A leucine near the end of a helix, flanked in sequence by a lysine and an arginine, sums up this binding site: a patch of hydrophobic surface bordered by charges. The target was a bacterial TIR domain-containing protein, and the binder was a helical minibinder of 64 residues.

Target sequence: MKFFISHKQEDEEIVKKLALYFKLREVDFYLDLLDSKLTEDGKALTDHIKSNLNNCTDIIVVMSEKTRFSQWVPFEVGIATQMELPIASFLKSEVQLPGFLSYWPRLKTPGDIDKYLDARELVAEKMKILYENRQFASRKNTEIEMFYKQVKSKL

Starting binder: MEYNLTPEDIAEIKRLGRTDIQELKQVLAIFARAGGRKKTDAELDRAVQDPETRDLLVAYQRQL

Co-folded model of the target and the binder:
């Protein structure tokens, strides 16, 4: 398991706190800084995200009040959806979640990472049981939808 | 804000140095406990050996 943690420079303090929590959980991650030059070129941004997501299993999009409407967010959501990676946002409680993101899980605290990981493990175990009982071959998108339902019930 | 650090925890983190590995291990223990995940001494020793973990701790200490 390896988290792609997407962020802008303005949010570096939030990201470092989150990364320390991942270190404490012994969960692998990749910190992806989206600078202003990259985010101003749609082809460059798309190629960058695709190239760096290939080595990851999950994506977290870190945002703050200053960055929550950044144009790169729809790009990452679309690309990660096509790549069949589970998506979550990370914003403090006081920051309003953009309506565009209402479907995907929203994380607010390091403790929400525990809920995320528990839901991932639970759903993976359920999918294994369904496969062993000669159900239809599980599709990765079905597992992700089960995961979203599970984690959102605990958040 | 993301960790439940008490005023006593913050004072201890500020008192501890940022270059001594044993002091960084103590800082790491405070963050682990505040995040709800108490670590054994052996787990803390292993974690503090990672340069990226030490850099994250030092960065956090500077913000306090």
């Amino acid at each position: 398991m390896k988290f792609f943690i997407s962020h802008k420079q303005e949010d570096e303090e939030i990201v470092k706190k989150l990364a320390l929590y991942f270190k404490l959980r012994e969960v692998d991650f990749y910190l992806d800084l989206l600078d202003s030059k990259l985010t101003e070129d749609g082809k460059a941004l798309t190629d960058h995200i695709k190239s760096n997501l290939n080595n990851c299993t999950d994506i977290i999009v870190v945002m703050s009040e200053k960055t929550r409407f950044s144009q790169w967010v729809p790009f990452e959501v679309g690309i990660a959806t096509q790549m069949e990676l589970p998506i979550a946002s990370f914003l403090k409680s006081e920051v309003q979640l953009p309506g565009f993101l209402s479907y995907w899980p929203r994380l607010k605290t390091p403790g929400d990472i525990d809920k995320y990981l528990d839901a991932r493990e639970l759903v993976a175990e359920k999918m294994k049981i369904l496969y062993e009982n000669r159900q239809f071959a599980s599709r990765k998108n079905t597992e992700i939808e089960m995961f979203y339902k599970q984690v959102k019930s605990k958040l | 804000m993301e960790y439940n650090l008490t005023p006593e925890d913050i004072a201890e983190i500020k008192r501890l140095g940022r270059t001594d590995i044993q002091e960084l291990k103590q800082v790491l223990a405070i963050f682990a406990r505040a995040g709800g995940r108490k670590k054994t001494d052996a787990e803390l020793d292993r974690a503090v050996q990672d340069p990226e973990t030490r850099d994250l701790l030092v960065a956090y200490q500077r913000q306090l």

That leucine is the target's Leu24, and at the start the binder's Leu28, Ala32 and Lys39 gathered around it. One helical turn away, target Leu20 met binder Phe31, Leu56 and Leu57, while target Lys23, Glu26 and Asp114 formed salt bridges with the binder. All structures and binding outcomes here were computed, and none was measured in an experiment. Each variant was built from, and ranked against, the best design so far, which I call the parent sequence.

With R37Y+T53D, predicted binding came out far weaker than for the parent sequence. The binder's loop residue Arg37 had rested against target Arg25 and formed a salt bridge with Asp114, while Thr53, in binder helix 4, only grazed target Leu20 and Lys23. The variant could not be placed reliably on the target. Losing the salt bridge or putting a charge beside a leucine could each have hurt.

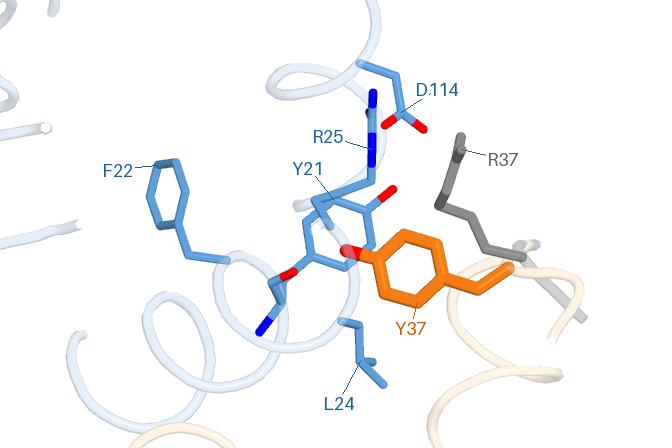
R37Y laid onto the parent's pose, with the old side chain in gray, the new one in orange, and target residues including Tyr21, Arg25 and Asp114 in blue. The close-ups each come from a single predicted structure, whose polar contacts are dashed; the text follows the consensus of the predictions, so the two can differ.

Binding-wise, the D50K+T53M variant was predicted to be severely impaired. Binder Asp50, in a loop, had paired with target Lys23, so a lysine there probably turned attraction into repulsion. Methionine may also have been too long for the space at position 53, but no dependable bound structure emerged to show this.

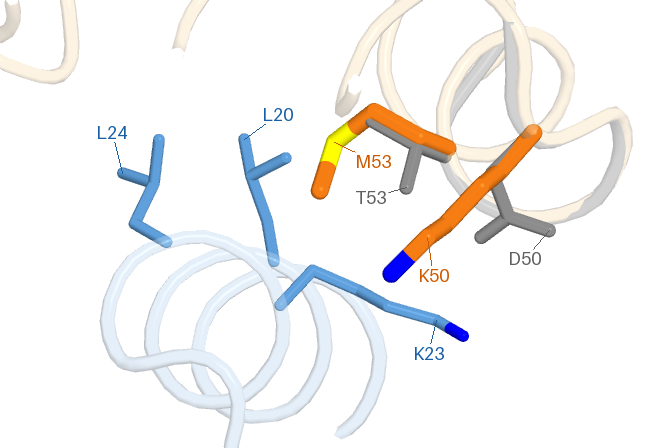
D50K+T53M laid onto the parent's pose, near target Leu20, Lys23 and Leu24.

Introduced into the parent sequence, R37E+L56R produced a large loss in computed binding. Glutamate put a negative charge where the binder had paired with target Asp114. Arginine put a positive one in helix 4, where Leu56 had nestled against target Lys16, Ala19 and Leu20. Either could explain why the binder no longer found a convincing position.

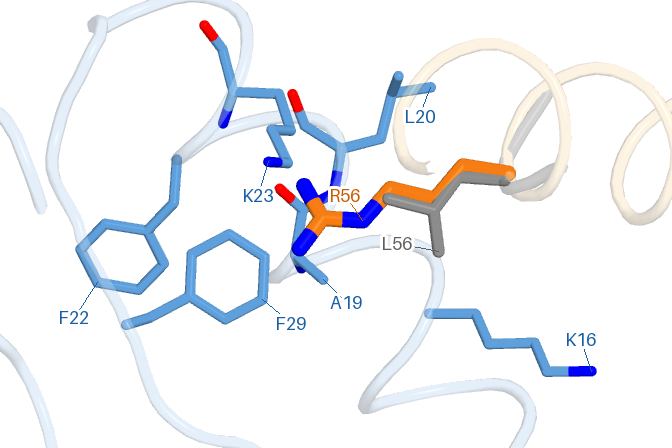
L56R laid onto the parent's pose, with target residues including Lys16, Ala19, Leu20 and Lys23.

The way I read the prediction, L56F was a large loss for binding. The side chain stayed hydrophobic, yet the fit against target Lys16, Ala19 and Leu20 gave way to an uncertain placement. Shape presumably mattered here, since a flat, rigid ring needs different room from a branched leucine.

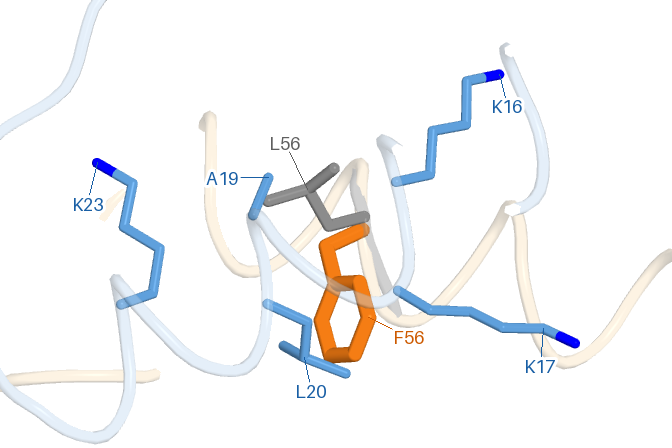
L56F laid onto the parent's pose, with target residues including Lys16, Ala19 and Leu20.

With E2W, modelled binding came out about equal to that of the parent sequence. Glu2, in the binder's N-terminal loop, had only brushed target Lys17 and Pro110, whereas tryptophan lay against both and reached Leu18 and Phe90 as well. The contacts did not explain why this extra packing brought no benefit, and the mutation was not kept.

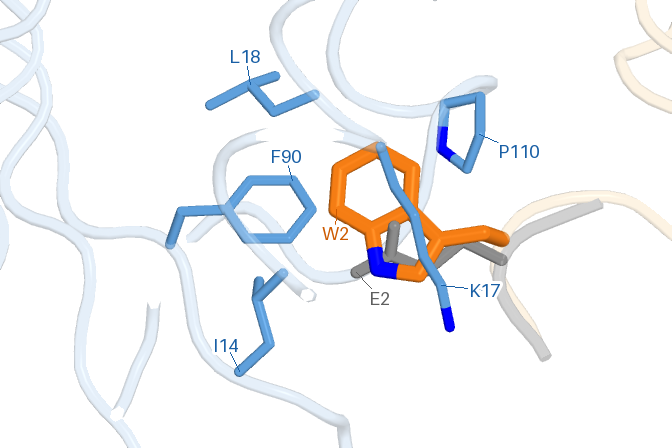
E2W beside target Ile14, Lys17, Leu18, Phe90 and Pro110.

In terms of predicted binding, the T53V+Q63E variant was badly impaired. Both mutations lay in binder helix 4. Gln63 had leaned on target Glu13, so glutamate probably brought two negative charges together, while valine removed the threonine hydroxyl near target Leu20 and Lys23. There was no trustworthy model of the complex, and the two effects could not be separated.

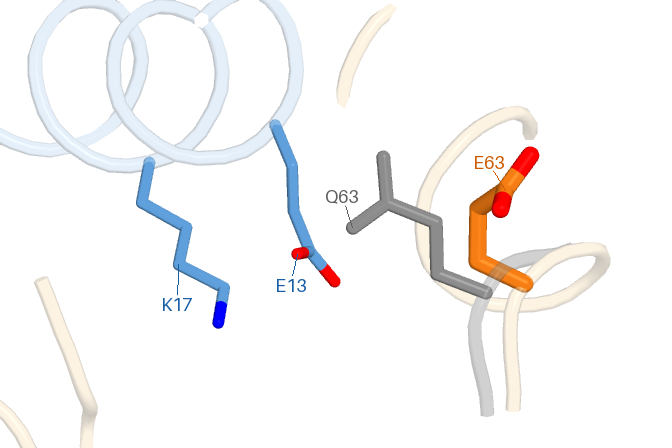
Q63E beside target Glu13 and Lys17.

Placed in the parent sequence, D50T+E52L produced a steep drop in expected binding. Binder Asp50 and Glu52, the latter in helix 4, had both formed salt bridges with target Lys23. With both acids gone, the binding mode became uncertain, which suggests that this lysine needed a negative partner.

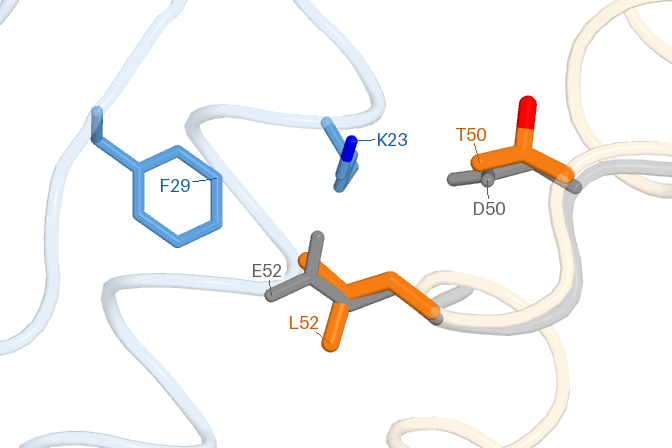
D50T+E52L beside target Lys23 and Phe29.

As I see it, L56Y was a loss for predicted binding. Like phenylalanine, tyrosine gave no reliable arrangement to replace leucine's packing on target Lys16, Ala19 and Leu20, again suggesting that a ring fitted poorly. The penalty was milder than for phenylalanine, for reasons the contacts did not reveal.

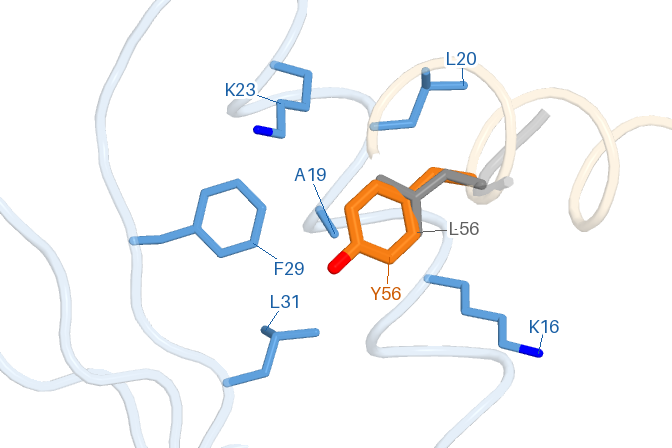
L56Y with target residues including Lys16, Ala19, Leu20 and Phe29.

With F31W, computed binding came out weaker than for the parent sequence. Phe31, in binder helix 2, had pressed against target Leu20. Tryptophan's larger double ring may have crowded that spot, although the variant's position was too uncertain to tell.

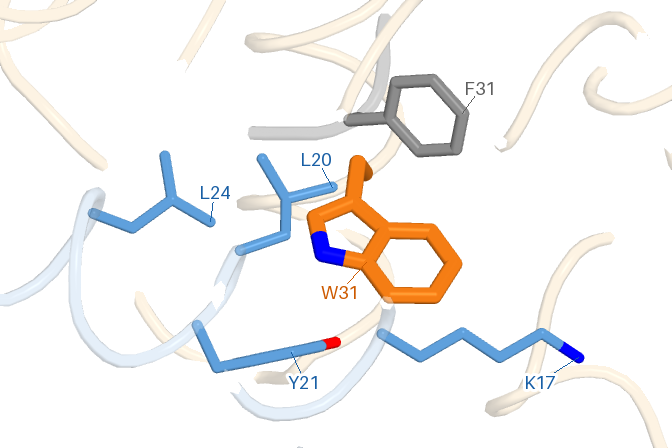
F31W beside target Lys17, Leu20, Tyr21 and Leu24.

Binding-wise, the A32M variant was heavily impaired in the prediction. Ala32, also in binder helix 2, had touched target Leu24 with a side chain that is just a methyl group. Methionine yielded no well-defined complex. When an alanine already reaches the target, there is probably little space for anything longer.

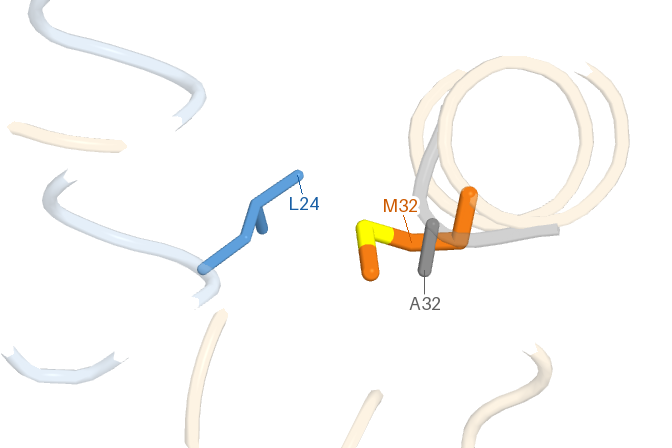
A32M beside target Leu24.

Introduced into the parent sequence, A47I produced a large gain in predicted binding. Ala47, in binder helix 3, had made no consistent contact with the target, but isoleucine reached both Leu24 and Glu26. Elsewhere, binder Thr53 settled against target Lys23, and binder Lys39 gave up its packing on Leu24. Unlike Ala32, this alanine apparently faced a gap that a larger hydrophobic side chain could fill. The A47I variant became the parent sequence.

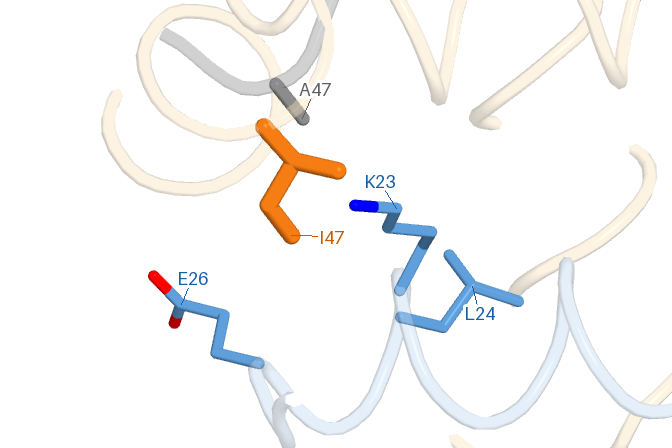
A47I beside target Lys23, Leu24 and Glu26.

The way I read the model, M1Y was a loss for binding. In the parent sequence, the binder's Met1 lay among target Lys17, Leu18, Tyr21, Phe90 and Pro110, whereas tyrosine made no lasting contact. A flexible methionine could probably follow this largely hydrophobic surface in a way that a stiff ring could not.

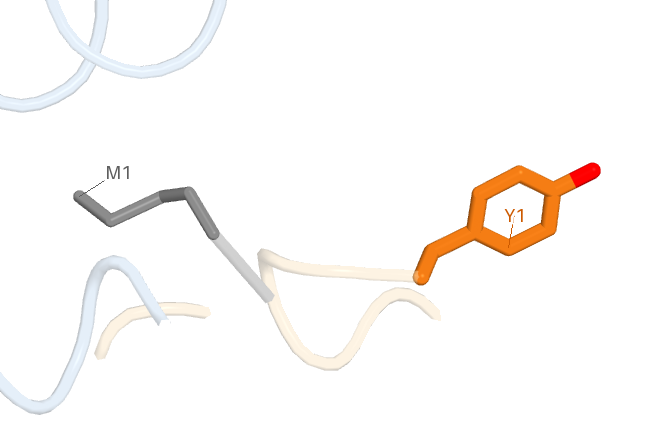
M1Y with the parent binder laid onto the new pose, and no target residue close enough to be drawn.

With Y3F, predicted binding came out about level with the parent sequence. The binder's loop residue Tyr3 had packed against target Lys17 and Tyr21 and hydrogen-bonded to their backbone. Phenylalanine lost the hydrogen bonds but preserved the packing, which suggests that the ring did most of the work. The parent sequence kept its tyrosine.

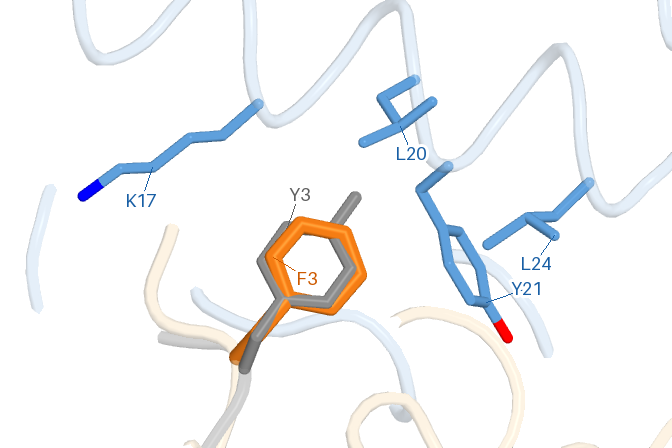
Y3F beside target Lys17, Leu20, Tyr21 and Leu24.

As for computed binding, the M1H variant was impaired. Histidine did not hold on to the patch around target Leu18 and Phe90 that methionine had occupied. Binder Tyr3 also lost its hydrogen bond to the backbone of target Tyr21, and binder Arg37 its packing against target Arg25. As with tyrosine, a ring with polar character seemed a poor substitute for a pliable, nonpolar chain.

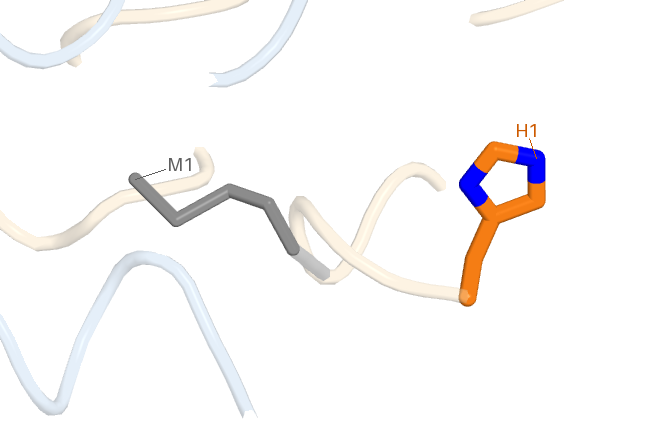
M1H with the parent binder laid onto the new pose, and no target residue near enough to appear.

Added to the parent sequence, R37V+Y60N produced a gain in modelled binding. Binder Val37 gave up the salt bridge with target Asp114, but it also removed a positive charge from beside Arg25, kept the packing on Tyr21 and Arg25, and reached Leu24. In binder helix 4, Tyr60 had rested on target Lys17. Asn60 kept that contact, touched Leu20 and hydrogen-bonded to the backbone of Lys16. Binder Lys39 also gained a salt bridge with target Glu26. Neither mutation was tried alone, so the credit belongs to the pair, and both joined A47I in the parent sequence.

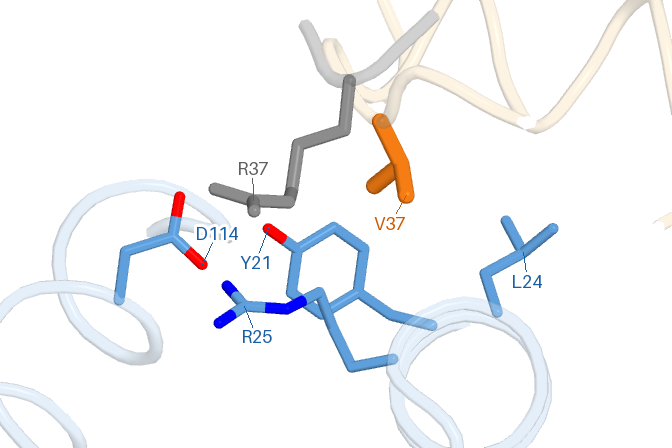
R37V beside target Tyr21, Leu24, Arg25 and Asp114.

As I see it, L56F+N60G was a loss for predicted binding. Binder Phe56 kept leucine's contacts with target Lys16, Ala19, Leu20 and Lys23 and extended to target Phe29 and Leu31, while binder Glu52 lost touch with Phe29. Gly60 retained neither asparagine's packing nor its hydrogen bond, and glycine also tends to loosen helices. Either mutation could have been responsible, though L56F alone had already fared badly in the starting design.

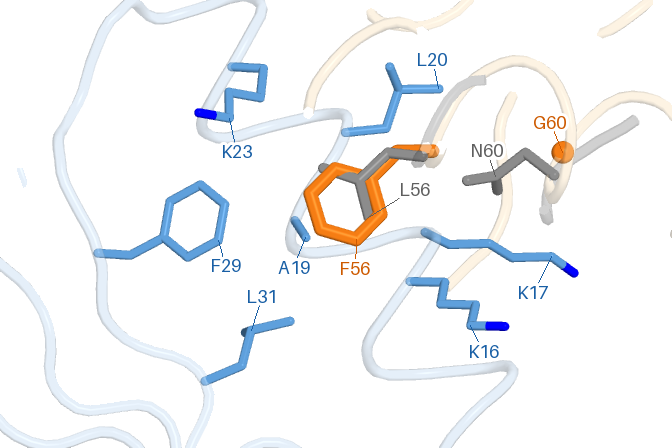
L56F+N60G with target residues including Lys16, Lys17, Leu20, Phe29 and Leu31.

The best design overall was R37V+A47I+Y60N. It was predicted to bind far better than the starting design, and its interface was modelled with confidence.

Final binder: MEYNLTPEDIAEIKRLGRTDIQELKQVLAIFARAGGVKKTDAELDRIVQDPETRDLLVANQRQL

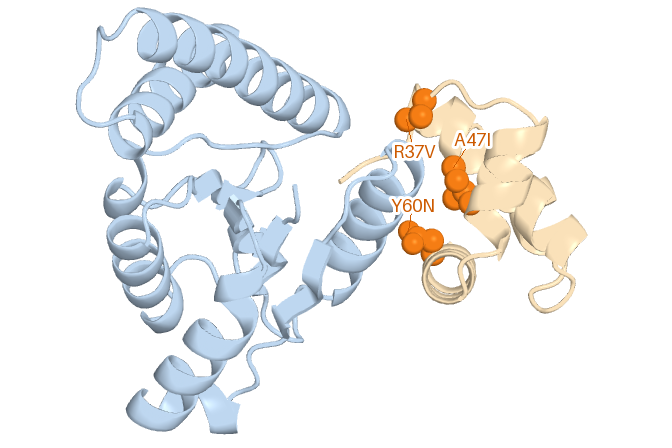
The whole final complex, with the target in pale blue, the binder in pale orange and the side chains of R37V+A47I+Y60N as orange spheres.

Taken together, the predictions favored well-fitted hydrophobic cover for target Leu20 and Leu24, supplied by binder Leu28, Phe31, Ala32, Leu56 and Leu57. Extra bulk paid off with isoleucine at position 47, which lay against target Glu26 in the final design. At the binder's N-terminus, they favored a flexible methionine at position 1 and accepted either tyrosine or phenylalanine at position 3. Valine at 37 and asparagine at 60 were favored as a pair.

Around that core, the preferred designs matched the target's charges, with binder Asp50 and Glu52 facing Lys23, and binder Lys39 and Arg46 facing Glu26. The clearest things to avoid were rings at binder positions 1 and 56, tryptophan at 31 and a long side chain at 32. Removing the acids near target Lys23, or adding one near target Glu13 or Asp114, also looked unfavorable, though that evidence came only from paired mutations.